Side chains at the interface of a minibinder and a GrpB family protein

A phenylalanine stands out in this site on the target, a GrpB family protein, because it meets two aromatic side chains from the C-terminal end of the starting binder, a helical design of 81 residues. All structures and changes in binding here come from computation, with nothing measured.

Target: MRTKHVVVEDYNPNWKYEFEKIEAELRTVLKDVISIEHVGSTSVEGFAAKPIIDIHIVIEDNFEEVKNQLGTIGYIHEGDLGISGRETFKYRNKDCLMTHHLYVCNKNNEELHRHITFRDYLRNNKKERERYSLIKKEMAAKYPEDIDSYISGKQDVILEIYEKCGLL

Starting binder: MSEEKIETMLKTIEKLLELAEKEQGISKEEAKEVYKEYDKLTKEYDLTLEELIRLFGEEKGKEYAKAINALLQYYEFWEMW

Backbone model:
């Protein structure tokens, strides 16, 4: 079982640099991708986050090529459910890179759309991201050793923002 | 033996699917509980679409995969944001 300890930090400007480092390594082997997207809380300036870089590599229809390319630099395709067209990769021994989660997905993937829309909304709505940052910090303070209660405490604000950006 | 654990989890996921079909949705408490059981099971077993089809046939295996994926996307979004 993974640790139940909740980690939420104030925005760290170095997270943008850390994403750029990971992207640079990916681009040494990736040739035909549409984009490499920084998503999740660390992708929003001024937003409180767990310090993990979440990355979506966006492709058209060349997954097998991209999978093989990622393999040459130590990314291993995890088993999947074959449904969403969003594929997860794991890695070991990347001590020079910040902890990151890597996904590969088709440009029309619905989960990609949700992450991009949510990200862009928070990037463009300072009052909303400040309100949500406060809620994250409050839930982390209330449940510092209970990750499940922390996640549950965020559900209502996520659904409110979902509605505001048209994802409901 | 391992099939019995997988079947038990999948029956719970089927129940969540039935609730969603009845337009009641899935409460966060129900999703949280099922996710905990899924997380424990997947640490011991590799539940892929291929494995689900092998265990339960193409039609039912695909239905289970959809249910699992919906549950994971629900929880992954909350973890990521």
């Amino acid at each position: 079982m993974r640790t139940k300890h909740v980690v939420v930090e104030d925005y760290n400007p170095n997270w943008k640099y850390e994403f750029e480092k990971i992207e640079a390594e990916l681009r040494t082997v990736l040739k035909d991708v549409i984009s490499i997207e920084h998503v999740g809380s660390t992708s929003v300036e001024g937003f409180a986050a767990k310090p993990i870089i979440d990355i979506h590599i966006v492709i058209e229809d060349n997954f097998e090529e991209v999978k093989n390319q990622l393999g040459t630099i130590g990314y291993i395709h995890e088993g999947d459910l074959g449904i969403s067209g969003r594929e997860t990769f794991k890695y070991r021994n990347k001590d020079c890179l910040m902890t990151h989660h890597l996904y590969v997905c088709n440009k029309n993937n619905e989960e990609l759309h949700r992450h991009i829309t949510f990200r862009d909304y928070l990037r463009n709505n300072k009052k909303e991201r400040e309100r949500y940052s406060l809620i994250k910090k409050e839930m982390a303070a209330k449940y510092p050793e209970d990750i499940d209660s922390y996640i549950s405490g965020k559900q209502d604000v996520i659904l409110e923002i979902y509605e505001k950006c048209g994802l409901l | 033996m391992s099939e019995e654990k997988i079947e038990t989890m999948l029956k719970t996921i089927e129940k969540l699917l039935e609730l969603a079909e009845k337009e009641q949705g899935i409460s966060k408490e129900e999703a949280k509980e099922v996710y905990k059981e899924y997380d424990k099971l997947t640490k011991e077993y590799d539940l892929t679409l291929e494995e689900l089809i092998r265990l339960f046939g193409e039609e039912k295996g695909k239905e289970y995969a959809k249910a699992i994926n919906a549950l994971l996307q629900y929880y992954e979004f909350w973890e990521m944001w």

That phenylalanine is target F118, and its partners are binder F77, in helix 4, and the terminal W81. Each trial makes substitutions in the reference, meaning the best design so far, beginning with the starting binder.

Trial 1. M80N and W81T, when placed in the reference, shift predicted binding unfavorably. Binder M80 lies against target G40, D54, Y103 and H115, while W81 fills a pocket lined by target V44, F47, F118 and L122. Small polar side chains probably cannot fill these spaces, although the variant has no reliable pose and neither substitution is tested alone.

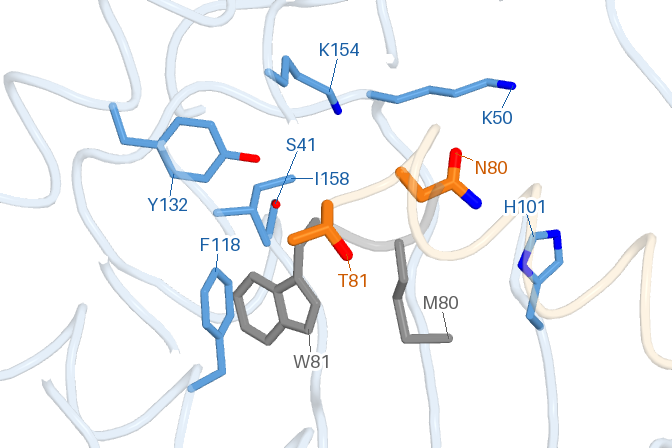
M80N and W81T near target S41, F118 and Y132, with old side chains in gray, new ones in orange and target residues in blue. In every panel, a dashed line is a polar contact in that particular model; the description keeps to bonds found in a majority of the models.

Trial 2. As for L49F with W78Q, the binder is predicted to bind about as well as before, and the reference stays. Binder L49, in helix 3, touches target L81, and W78 covers target I151, Q155, I158 and L159. Losing that ring looks costly, so the old contacts do not explain the tie, and the new ones are uncertain.

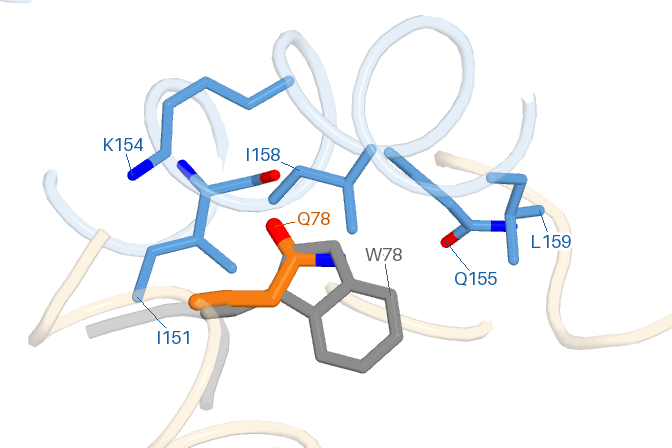
W78Q beside target I151, Q155, I158 and L159.

Trial 3. The modelled interaction of the F77V and E79M variant loses strength against the reference. Binder F77 nestles among target R114, H115, F118, I158 and Y162, whereas E79 meets only target I151. Valine's short reach is the likelier cause, but the variant cannot be placed well enough to tell.

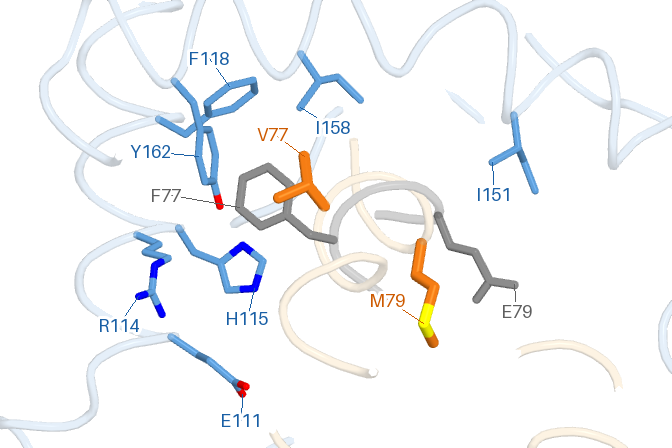
F77V and E79M with target H115, F118, I151 and Y162.

Trial 4. If K28L and A65L are engineered in, the target is expected to find the binder an essentially unchanged partner. In helix 2, binder position 28 trades target Q155 for L159, E160 and E163, while position 65 in helix 4 loses target L81. Gains and losses may cancel, and neither substitution is kept.

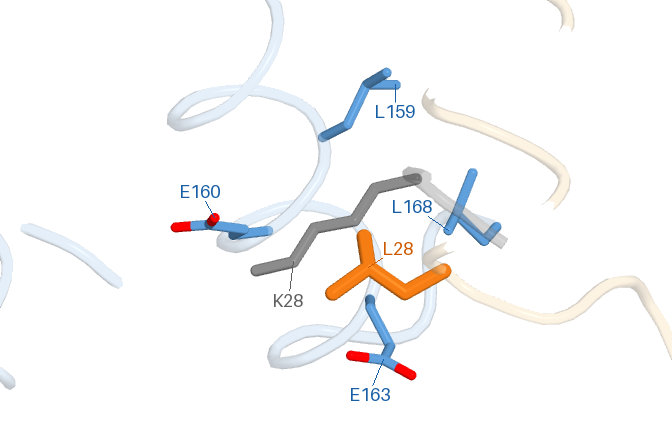
K28L near target L159, E160 and E163, with the old binder overlaid on the new pose.

Trial 5. Should W78K and W81D be adopted, the prediction is that the target will be held more weakly. Both binder tryptophans occupy largely nonpolar surfaces, and W81 also hydrogen bonds to target H115. No dependable pose emerges, but burying charges there would plausibly cost hydration and return little packing.

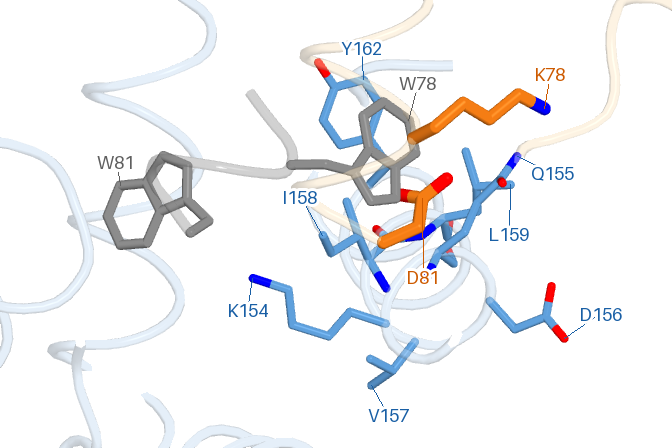
W78K and W81D, laid onto the earlier pose, with target K154, I158 and Y162.

Trial 6. The K28Y and K36N variant is predicted to gain affinity, and it becomes the reference. Binder K28 rested on target Q155; in a shifted pose, Y28 hydrogen bonds to target R2 and D148 and leans on I151. Binder position 36 lets go of target D148, which now forms a salt bridge with binder K32. Tyrosine's ring and hydroxyl seem suited to this mixed surface, though either substitution could be responsible.

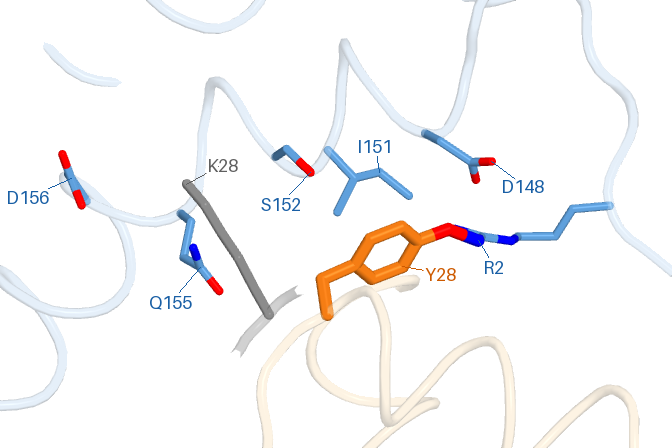
K28Y among target R2, D148, I151 and Q155.

Trial 7. Q73I and E79K, placed in the reference, leave computed binding about where it was and are dropped. Binder I73 still touches target E111, while K79 gives up a salt bridge to target R2 and only grazes I151. That bridge may be worth little, as is common for charge pairs exposed to water.

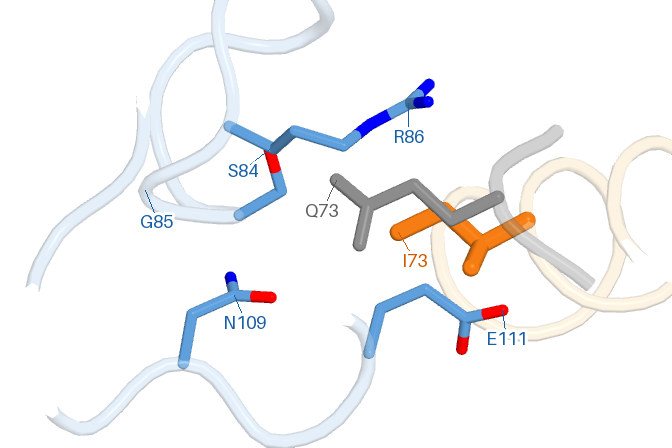
Q73I near target R86 and E111.

Trial 8. With Y28K and L49F, the binder ends up binding far worse in the prediction. Lysine removes the ring and hydroxyl that faced target R2, D148 and I151, and phenylalanine enlarges a binder side chain resting on target I83. Without a trustworthy pose, the loss cannot be divided between them.

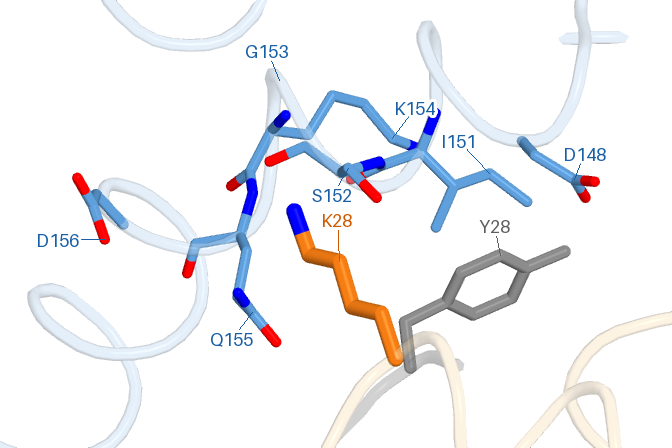
Y28K, laid onto the earlier pose, beside target D148, I151 and Q155.

Trial 9. The interaction made by the L49E and N69F variant is computed to be weaker than that of the reference. Binder L49 and N69 both contact target I83. A carboxylate may suit this nonpolar loop residue poorly, or the new ring may crowd it, but the variant's placement is unresolved.

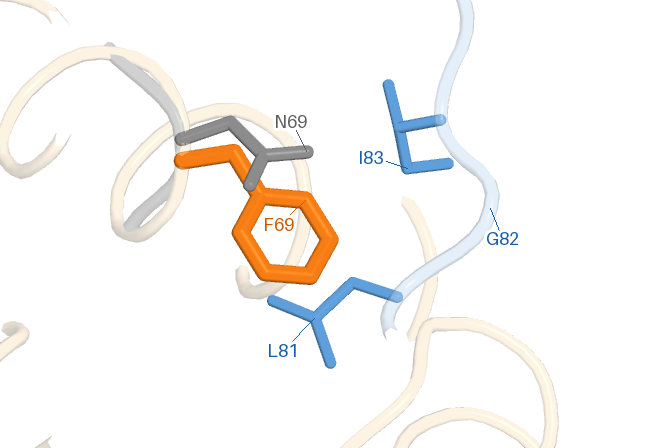
N69F, laid onto the earlier pose, by target L81, G82 and I83.

Trial 10. If E76L and W78H are built in, the target is expected to find the binder a looser partner. Leucine cannot keep binder E76's salt bridge to target R86, and histidine offers less nonpolar surface to target I151, I158 and L159. The earlier tie involving W78Q points tentatively toward the bridge, with no firm pose to check against.

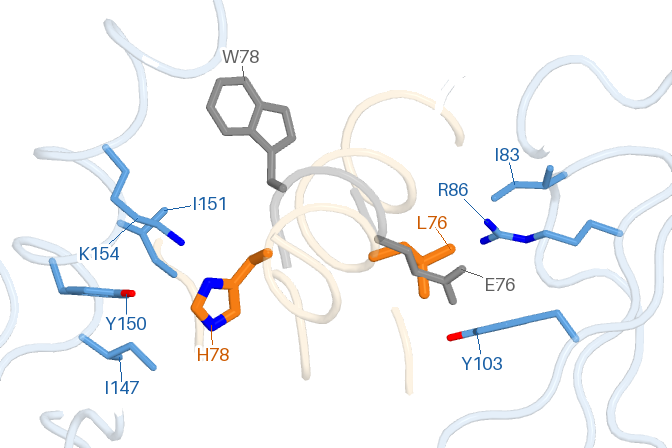
E76L and W78H with target I83, R86 and I151.

Trial 11. Should A65P and E79K be adopted, the modelled hold on the target is about equally tight, so the reference stands. Binder P65 loses target I83 and K79 again loses target R2, while binder Q73 gains a hydrogen bond to target R114. Proline usually strains a helix, yet this pair shows no clear net cost.

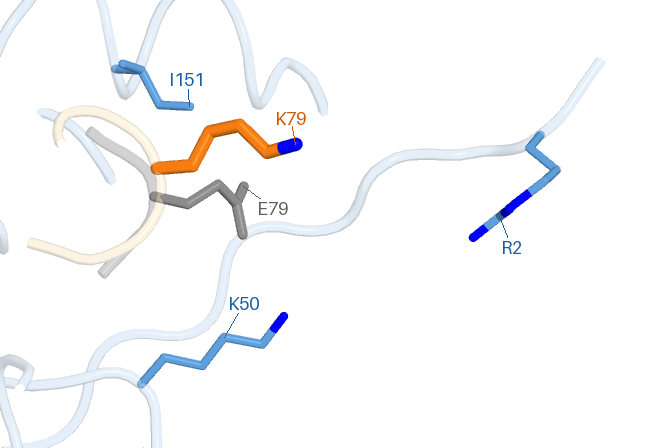
E79K near target R2, K50 and I151.

Trial 12. The M9N and W78F variant gains predicted affinity, and both substitutions carry forward. Binder F78 keeps target Q155, I158 and L159 but releases I151, which binder E79 picks up. Binder Q73 and Y74 also reach target R114 and Y162, respectively. The smaller ring may let helix 4 settle better, though an indirect effect from position 9, in helix 1 and without lasting target contact, remains possible.

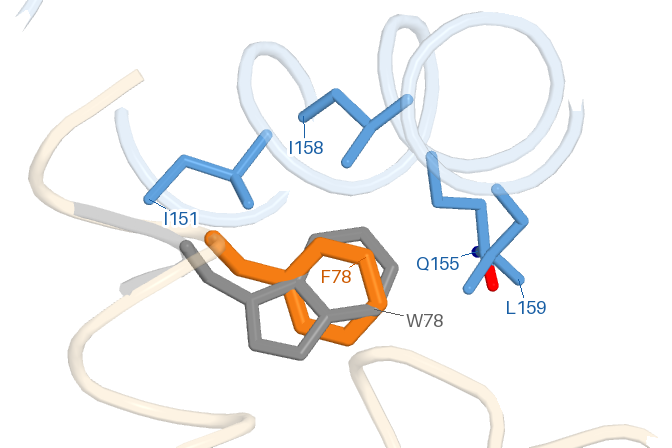
W78F with target I151, Q155, I158 and L159.

Trial 13. Y28K and E29K, introduced together, move predicted binding in an unfavorable direction. Binder Y28 had hydrogen bonded to target D148, and E29 to target S152. The pose shifts, K28 pairs with target E163, K29 finds no stable partner, and binder K32 loses its bridge to target D148. The new contacts apparently do not repay the old.

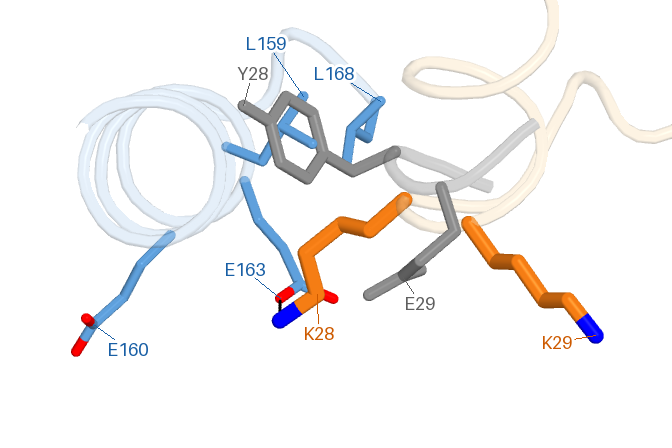
Y28K and E29K with target L159, E163 and L168, the old binder overlaid on the new pose.

Trial 14. As for E29K with Y38L, the modelled binder ends up binding worse. The hydrogen bond to target S152 disappears again. Binder Y38, in helix 2, had touched target L81 and I83 and hydrogen bonded to the L81 backbone, and the shorter leucine, lacking a hydroxyl, keeps none of this. Either loss could matter.

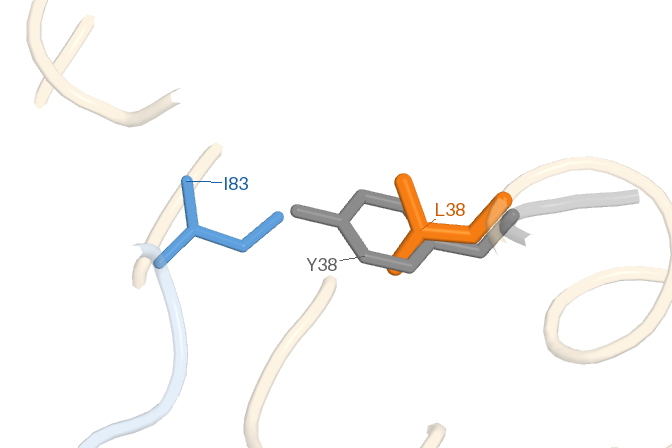
Y38L near target I83, with the old binder overlaid on the new pose.

Trial 15. The computed interaction of the S27E and Y35F variant loses strength against the reference. Binder E27, in a loop, gains a hydrogen bond to target Q155, and position 35 loses only a glancing touch on target L81. These local changes explain little, but the loss of binder Q73's bond to target R114 may contribute.

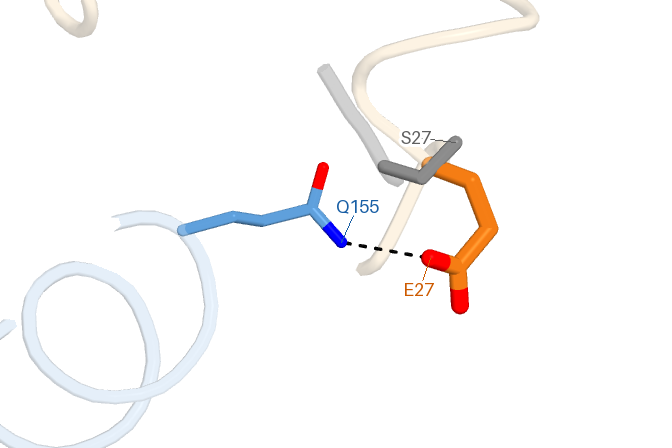
S27E beside target Q155.

Trial 16. If Q73H and F77H are engineered in, the target is predicted to find the binder a far looser partner. Binder Q73 had hydrogen bonded to target R114 and the E111 backbone, and F77 had filled the pocket by target F118 and Y162. The new pose is uncertain, but histidine, like valine earlier, may be a poor substitute for a large nonpolar ring.

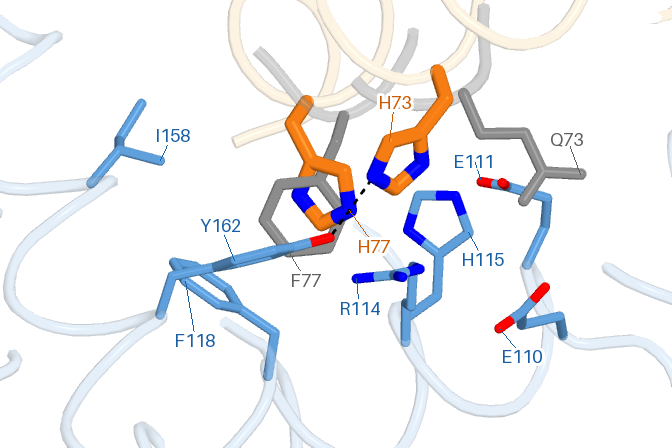
Q73H and F77H among target E111, R114, F118 and Y162.

Trial 17. Should Y28K and L71V be adopted, the target is expected to be held more weakly. The pose shifts, and of the tyrosine's partners binder K28 retains only target S152. Binder position 71 has no persistent target contact before or after, so the lost tyrosine contacts are a plausible cause, though valine could alter the binder's own packing.

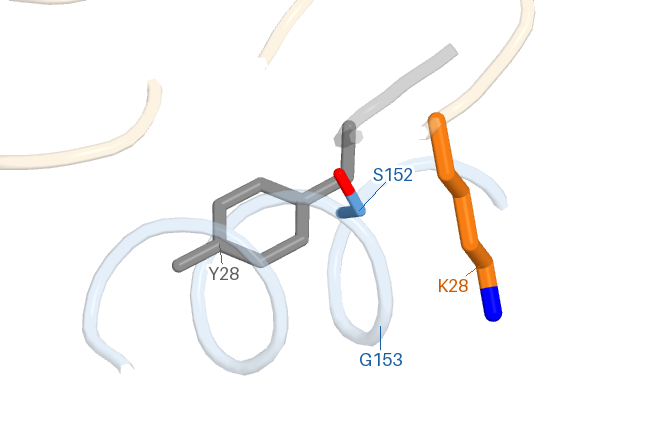
Y28K near target S152 and G153, with the old binder overlaid on the new pose.

Trial 18. The Y28K and A65P variant is predicted to gain a great deal of affinity and becomes the reference. Neither new residue holds onto the target, and binder Y28's contacts around target D148 vanish. Instead the pose shifts and helix 1 engages, with binder K15 on target Q155 and L159 and binder L19 also on L159. Proline may reshape helix 4 while removing tyrosine frees helix 2. Since Y28K otherwise accompanies losses and A65P a tie, the gain seems to depend on the combination in this background.

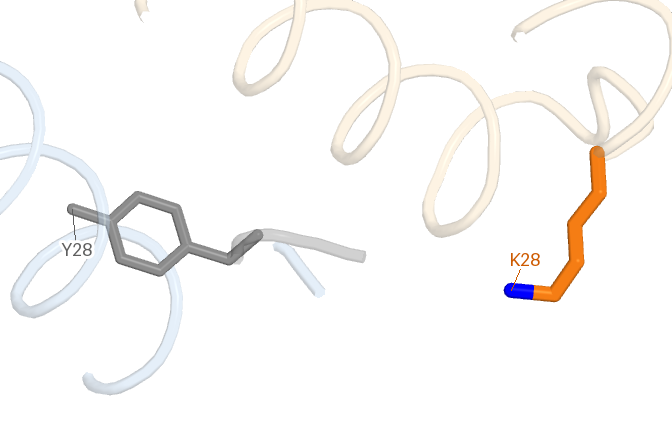
Y28K, with the old binder overlaid on the new pose and no target residue near enough to draw.

The trial 18 design is the best overall and is predicted to bind far better than the start. It carries M9N, K36N, A65P and W78F, with position 28 back to lysine.

Final binder: MSEEKIETNLKTIEKLLELAEKEQGISKEEAKEVYNEYDKLTKEYDLTLEELIRLFGEEKGKEYPKAINALLQYYEFFEMW

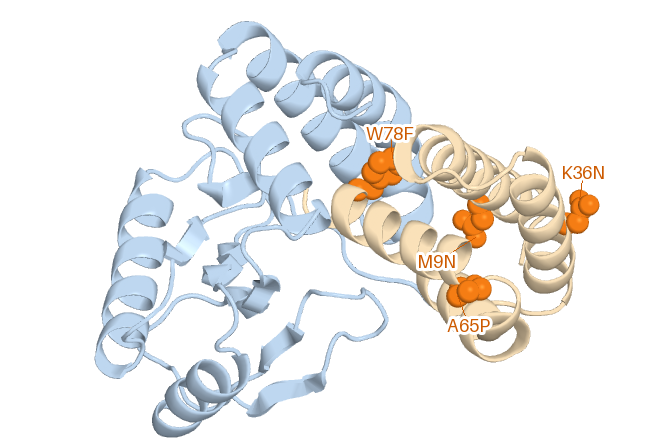
The final complex, with the target pale blue, the binder pale orange and side chains that differ from the start as orange spheres.

The predictions favor a large, nonpolar anchor at the binder's C terminus. In the confidently modelled final interface, binder F77 and W81 supply rings around target F118, M80 lies against target Y103 and H115, and the backbone of the last two residues hydrogen bonds to target S41. Binder position 78 is more tolerant, with phenylalanine fitting the patch at target I158 and L159.

Around that anchor, they favor an acid at binder position 76 for target R86, and nonpolar contact with target I83, as from binder L72. In the final pose, helix 1 adds the aliphatic L19 against target L159, Y162 and L168, and the acidic E23 against target R114. They disfavor pairs of substitutions that put small, polar or charged residues at binder positions 77, 80 or 81. Tyrosine at position 28 appears useful only in the pose that sets it against target D148, so such peripheral positions are best judged together with the pose they support.